# Side-chain swaps in a nanobody against a PepSY domain-containing protein

## Sequences and site

Target, a PepSY domain-containing protein from unclassified Candidatus Bathyarchaeota: MTQKSLADSVERERSQAEAGAREFIKQKHSRVERIFLRTVYRERNTWVLHGEVQFKRAYFFGAERSFRLQINPETGEVASYEEHAVSRRNEVK

Starting nanobody (VHH): EVQLVESGGGVVQPGGSLRLSCVASRIGYRLKVMAWYRQTPGNQRDWLATIFPDGYTAYADSVKGRFTVSRDNAKNTVYLQMNSLRPEDTALYYCRDQLTGYWGQGTLVTVSS

All structures and binding effects described here were inferred by computation, not observed. Numbering is sequential along each chain, and residues belong to the binder unless marked as the target's.

The site comprised a helical face and a loop. On the helical face, Lys32 formed a salt bridge with target Glu23, Tyr56 lay against target Arg12 and Gln16, and Leu99 met target Gly20 and Glu23. Phe52 spanned the two regions, touching target Gln16 and Gly76. At the loop, Val33 contacted target Gly76, Trp47 covered target Glu74 and Thr75, and Arg96 paired with target Glu77. Thr50 and Gln98 hydrogen-bonded to the loop's backbone.

Each step was made from, and compared with, the best design so far, called the parent.

## The target's loop and helical face

With p.Ala58Ser in CDR2, the complex was predicted to hold far more tightly than the starting one. Alanine had only grazed target Glu74, whereas serine rested against it and hydrogen-bonded to its backbone. The added hydroxyl probably outweighed the loss of a backbone bond between Gln98 and target Val78. This variant became the parent.

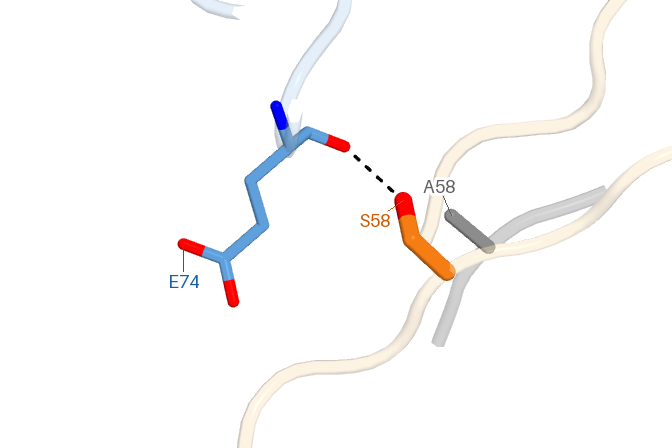
The p.Ala58Ser swap beside target Glu74, with the old side chain gray, the new one orange and the target blue. Each close-up shows one of several predicted models, with close polar atoms joined by dashes; the text follows the consensus of the predictions, so the two can differ.

The next step evaluated p.Leu99Phe in CDR3, and the result was a looser predicted binder. Leucine had contacted target Gly20 in this parent, and the ring also reached target Glu23, Phe24 and Val78. The broader contact did not explain the decline.

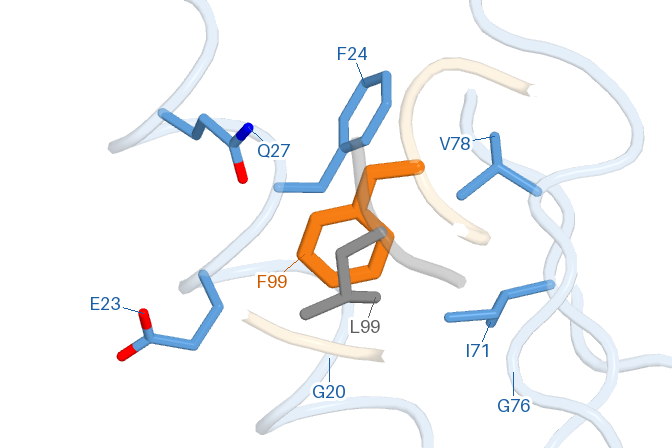
The p.Leu99Phe swap near target Gly20, Glu23, Phe24 and Val78.

Together, p.Lys32Leu, p.Phe52Leu and p.Tyr56Phe greatly hindered modelled binding. The variant could not be placed reliably on the target. It lacked the charge that had paired with target Glu23, the ring between target Gln16 and Gly76, and the tyrosine hydroxyl, but these effects could not be separated.

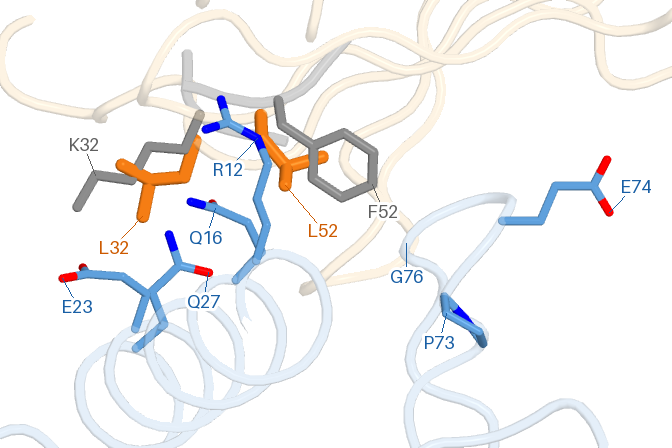
The p.Phe52Leu and p.Lys32Leu swaps with target Gln16, Glu23 and Gly76.

The p.Thr100Lys variant was predicted to bind far less tightly than the parent. Both side chains at this CDR3 position lay against target Gln27, and Tyr56 gained contact with target Gln16, so the contacts offered no clear cause.

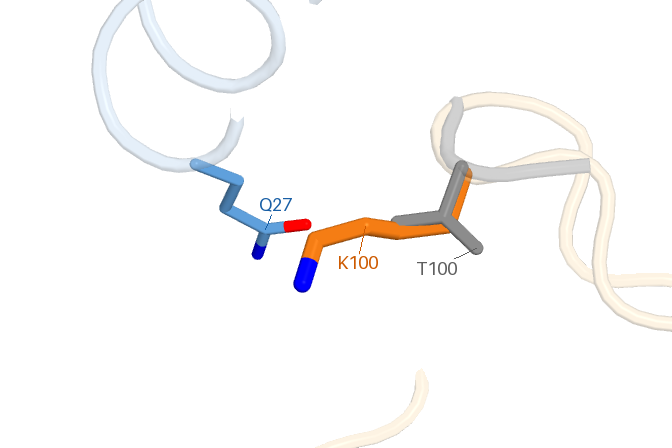
The p.Thr100Lys swap beside target Gln27.

## CDR2 and the neighbouring binder loops

Evaluation of p.Tyr56Trp gave a binder predicted to be about as tight as the parent, which was retained. Tryptophan leaned on target Arg12 as tyrosine had, suggesting that the larger aromatic face added little.

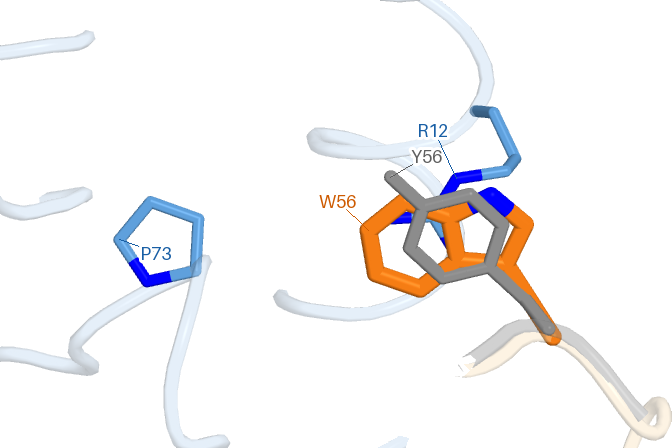
The p.Tyr56Trp swap with target Arg12 and Pro73.

Combining p.Phe52Thr with p.Leu99Ile severely hindered predicted binding. Thr52 still met target Gln16 but no longer reached target Gly76, while Ile99 added contact with target Glu23 and Phe24. Val33 and Ser58 lost their packing against the target loop, and Asp54 lost a hydrogen bond to target Gln16. The binder may have sat less snugly on the loop, though neither swap was tested alone.

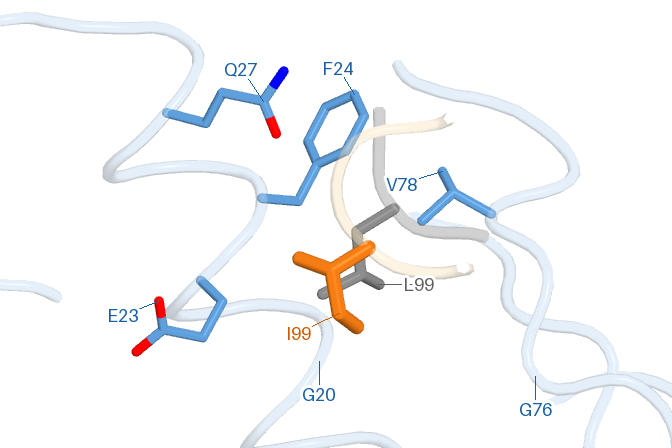
The p.Leu99Ile swap near target Gly20, Glu23 and Phe24.

The complex carrying p.Lys32Arg and p.Leu99Val was computed to be far looser than the parent's. Arg32 in CDR1 kept the salt bridge to target Glu23 and hydrogen-bonded to target Gln27, while Val99 traded target Gly20 for those same residues. At the loop, Val33 lost target Gly76, and target Glu77 lost its Arg96 salt bridge and Gln98 packing. Gains on the helical face apparently came at the loop's expense.

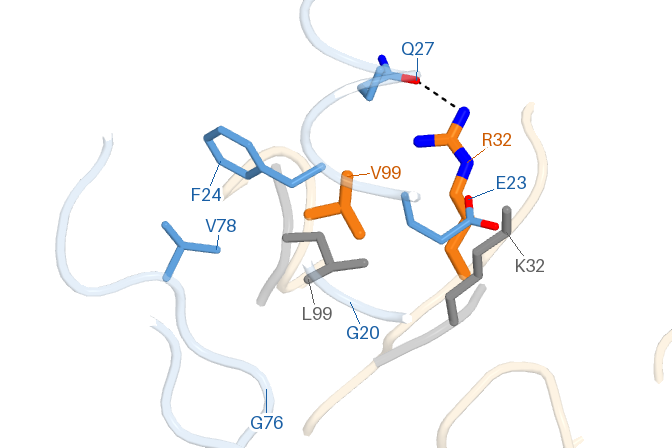
The p.Leu99Val and p.Lys32Arg swaps with target Gly20, Glu23 and Gln27.

The step pairing p.Asp54Lys with p.Ser58Ile produced a far looser predicted binder. No dependable pose emerged. Asp54 had formed a salt bridge with target Arg12, which lysine might repel, and isoleucine lacked the hydroxyl that had bonded to the backbone of target Glu74. Either change could have contributed.

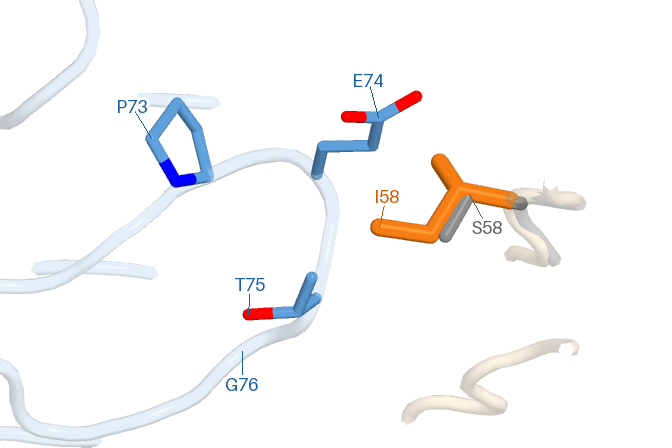
The p.Ser58Ile swap laid onto the parent's pose, with target Pro73 through Gly76.

For this binder, p.Tyr56His with p.Ser58Glu was expected to hinder binding greatly. The variant's placement was uncertain. Glutamate removed the serine hydroxyl and would have put a negative charge near target Glu74, a plausible source of repulsion.

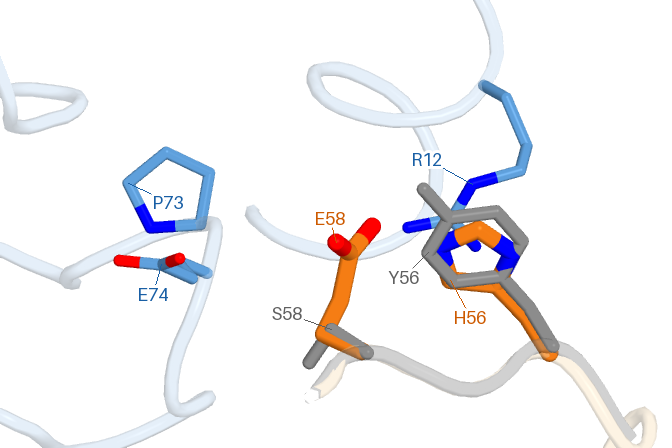
The p.Ser58Glu and p.Tyr56His swaps laid onto the parent's pose, with target Arg12, Pro73 and Glu74.

The variant with p.Tyr56His alone was predicted to bind less tightly than the parent. Histidine still contacted target Arg12, but its smaller, more polar ring may have covered the arginine less well. This milder decline implied that Glu58 had added to the preceding loss.

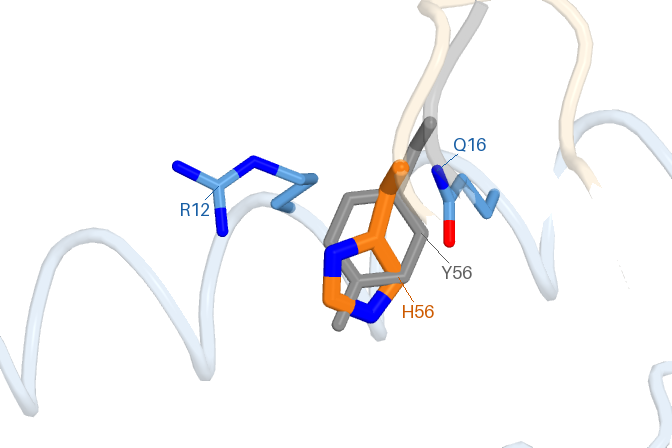
The p.Tyr56His swap with target Arg12 and Gln16.

Testing p.Phe52Lys yielded a far looser modelled binder. Where the ring had nestled against target Gln16 and Gly76, lysine only brushed target Gln16 and Pro73. A flexible, charged chain appeared to fill this space poorly, and the return of the Gln98 backbone bond to target Val78 did not compensate.

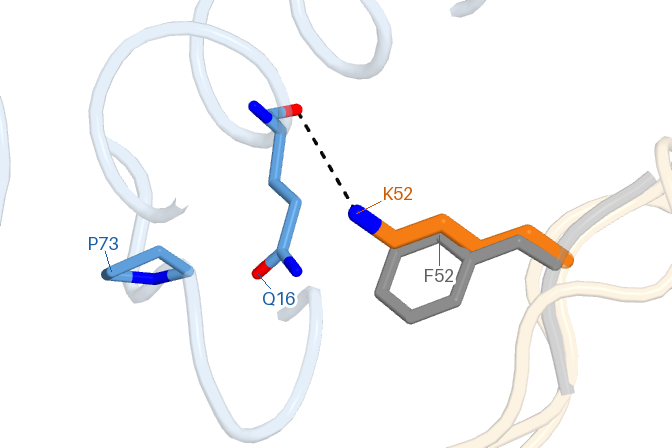
The p.Phe52Lys swap near target Gln16 and Pro73, with the parent laid onto the variant's pose.

## CDR1 and its surroundings

Together, p.Lys32Asn and p.Thr100Ser helped predicted binding, and both were carried forward. Asn32 gave up the salt bridge and scarcely met target Glu23, while Ser100 kept only marginal contact with target Gln27. Tyr56, however, gained a hydrogen bond to target Arg12. The shorter side chains may have let the binder settle differently, but their own contacts did not explain the gain.

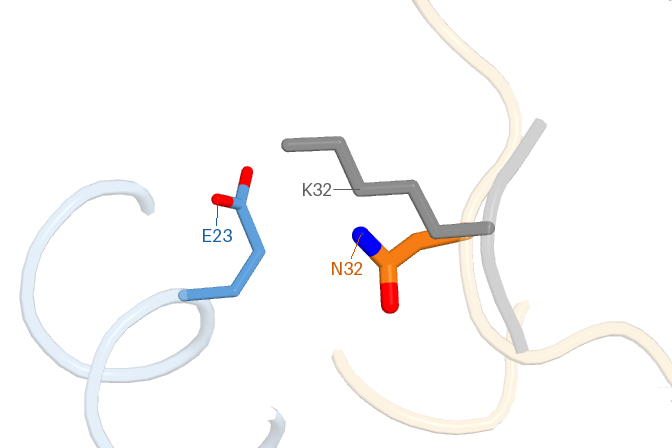
The p.Lys32Asn swap beside target Glu23.

The variant combining p.Arg30Ser, p.Val33Gln and p.Pro53Ile was predicted to bind more tightly and became the parent. Gln33 replaced simple packing on target Gly76 with a hydrogen bond to its backbone. In CDR2, Ile53 laid a hydrophobic side chain against target Ala19 and Glu23, where proline had made no lasting contact. Position 30 had no consistent partner before or after. Asn32 also gained a hydrogen bond to target Glu23, and Asp54 packed against target Gln16. Both regions seemed better engaged, although no single swap could be credited.

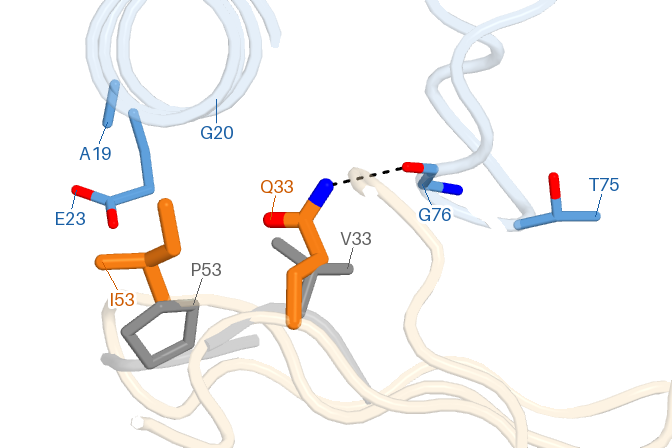
The p.Val33Gln and p.Pro53Ile swaps with target Ala19, Glu23 and Gly76.

The next step evaluated p.Ser30Asn, p.Gln33Ile and p.Ser58Ala, giving a looser predicted binder. Ile33 and Ala58 could not supply the side-chain hydrogen bonds to the backbone of target Gly76 and Glu74, and Asn30 only skimmed target Gln27. Asn32 also lost its bond to target Glu23. The result agreed with the earlier benefit of Ser58 alone.

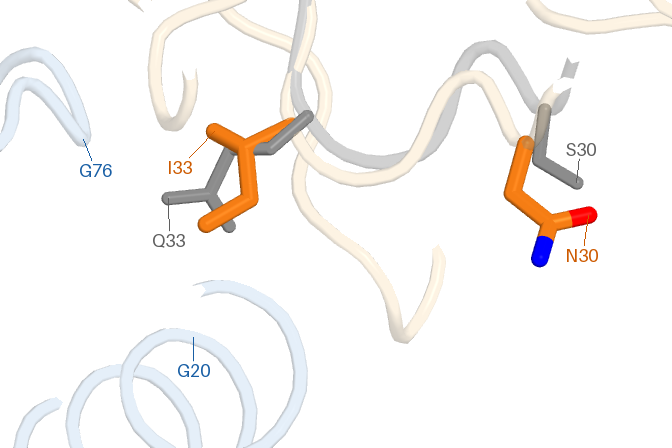
The p.Gln33Ile and p.Ser30Asn swaps with target Gly20 and Gly76.

## Around target Thr75, Glu77 and Gln16

In CDR2, p.Thr50Leu with p.Asp54Asn strongly hindered computed binding. Leu50 still touched target Thr75 but lost the bond to its backbone, and Asn54 exchanged a hydrogen bond to target Gln16 for glancing contact. Framework Trp47 came away from target Glu74 and Thr75, perhaps because the bulkier leucine crowded the loop.

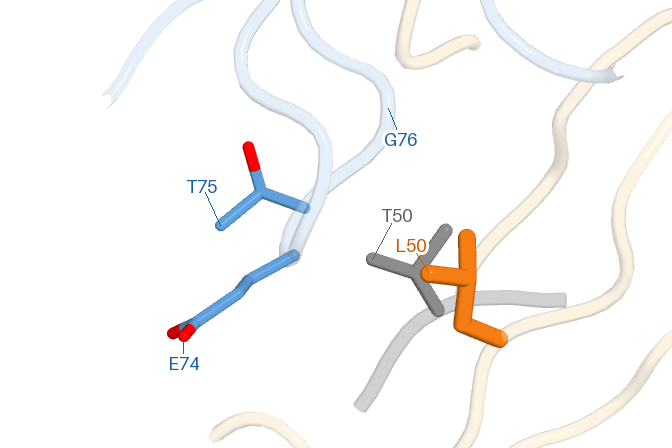
The p.Thr50Leu swap with target Glu74, Thr75 and Gly76.

The complex with p.Arg96His in CDR3 was predicted to hold far less tightly than the parent's. Its geometry could not be assigned with confidence. Arginine had packed against target Glu77 and formed a salt bridge with it, which the shorter, mostly neutral histidine was unlikely to reproduce.

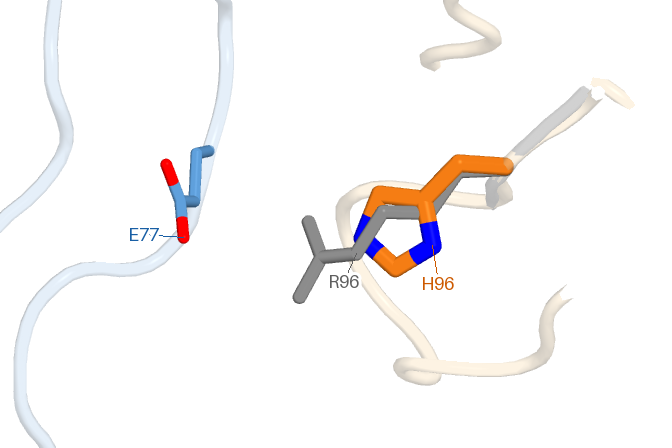
The p.Arg96His swap laid onto the parent's pose, beside target Glu77.

Evaluating p.Thr50Ser with p.Tyr56Ser gave a far looser predicted binder. Ser50 preserved the packing and backbone bond at target Thr75. Ser56 hydrogen-bonded to target Gln16, but lost tyrosine's packing there and all contact with target Arg12. The missing ring was the likelier cause, though it was not isolated.

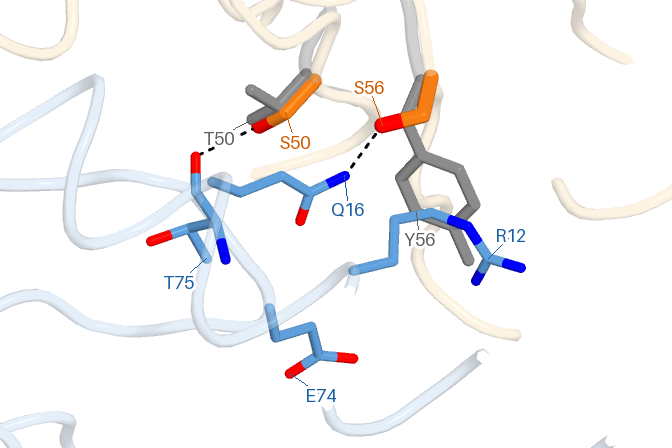
The p.Thr50Ser and p.Tyr56Ser swaps with target Arg12, Gln16 and Thr75.

Jointly, p.Thr50Ser, p.Ile53Met and p.Tyr56Asp greatly hindered modelled binding. Without a trustworthy pose, the cause remained open. Aspartate might in principle have paired with target Arg12, but in this combination its charge did not appear to replace the ring.

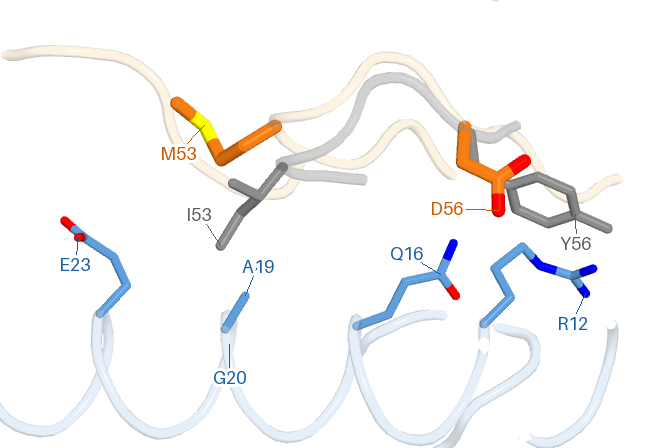
The p.Tyr56Asp and p.Ile53Met swaps laid onto the parent's pose, with target Arg12, Gln16, Ala19 and Glu23.

The p.Phe52Ile variant was predicted to bind far less tightly than the parent. It found no well-defined position on the target. Since isoleucine is also hydrophobic, the reach and flat shape of phenylalanine probably mattered for spanning target Gln16 and Gly76.

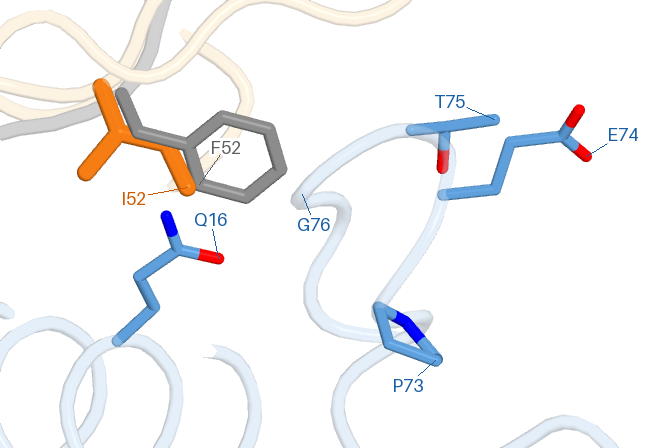
The p.Phe52Ile swap laid onto the parent's pose, with target Gln16 and Pro73 through Gly76.

## The whole interface

The best design carried p.Arg30Ser, p.Lys32Asn, p.Val33Gln, p.Pro53Ile, p.Ala58Ser and p.Thr100Ser. It was predicted to bind far more tightly than the starting nanobody, with a confidently modelled interface.

Final sequence: EVQLVESGGGVVQPGGSLRLSCVASRIGYSLNQMAWYRQTPGNQRDWLATIFIDGYTSYADSVKGRFTVSRDNAKNTVYLQMNSLRPEDTALYYCRDQLSGYWGQGTLVTVSS

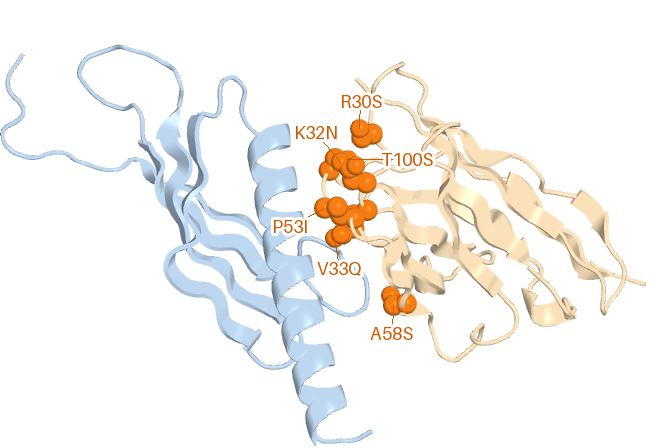
The final complex, with the target pale blue, the binder pale orange and side chains that differ from the start as orange spheres.

At the target loop, the predictions favored polar side chains that hydrogen-bond to backbone: Ser58 to target Glu74, Thr50 and Gln98 to target Thr75, and Gln33 to target Gly76. Trp47 packed alongside them, and the long, positive Arg96 paired with target Glu77.

Toward the helical face, they favored phenylalanine at 52, a large aromatic at 56 against target Arg12, and aliphatic side chains at 53 and 99 over target Ala19 and Gly20. Asp54 and Asn32 supplied hydrogen bonds to target Gln16 and Glu23, and a salt bridge to the latter was dispensable. Single swaps supported the choices at 52, 56, 58, 96 and 99, while the others rested on combined swaps or contacts alone.

The predictions argued against removing the rings at 52 or 56, replacing Arg96 with histidine, placing phenylalanine at 99 or lysine at 100, and trading hydrogen bonds to the target loop for hydrophobic side chains.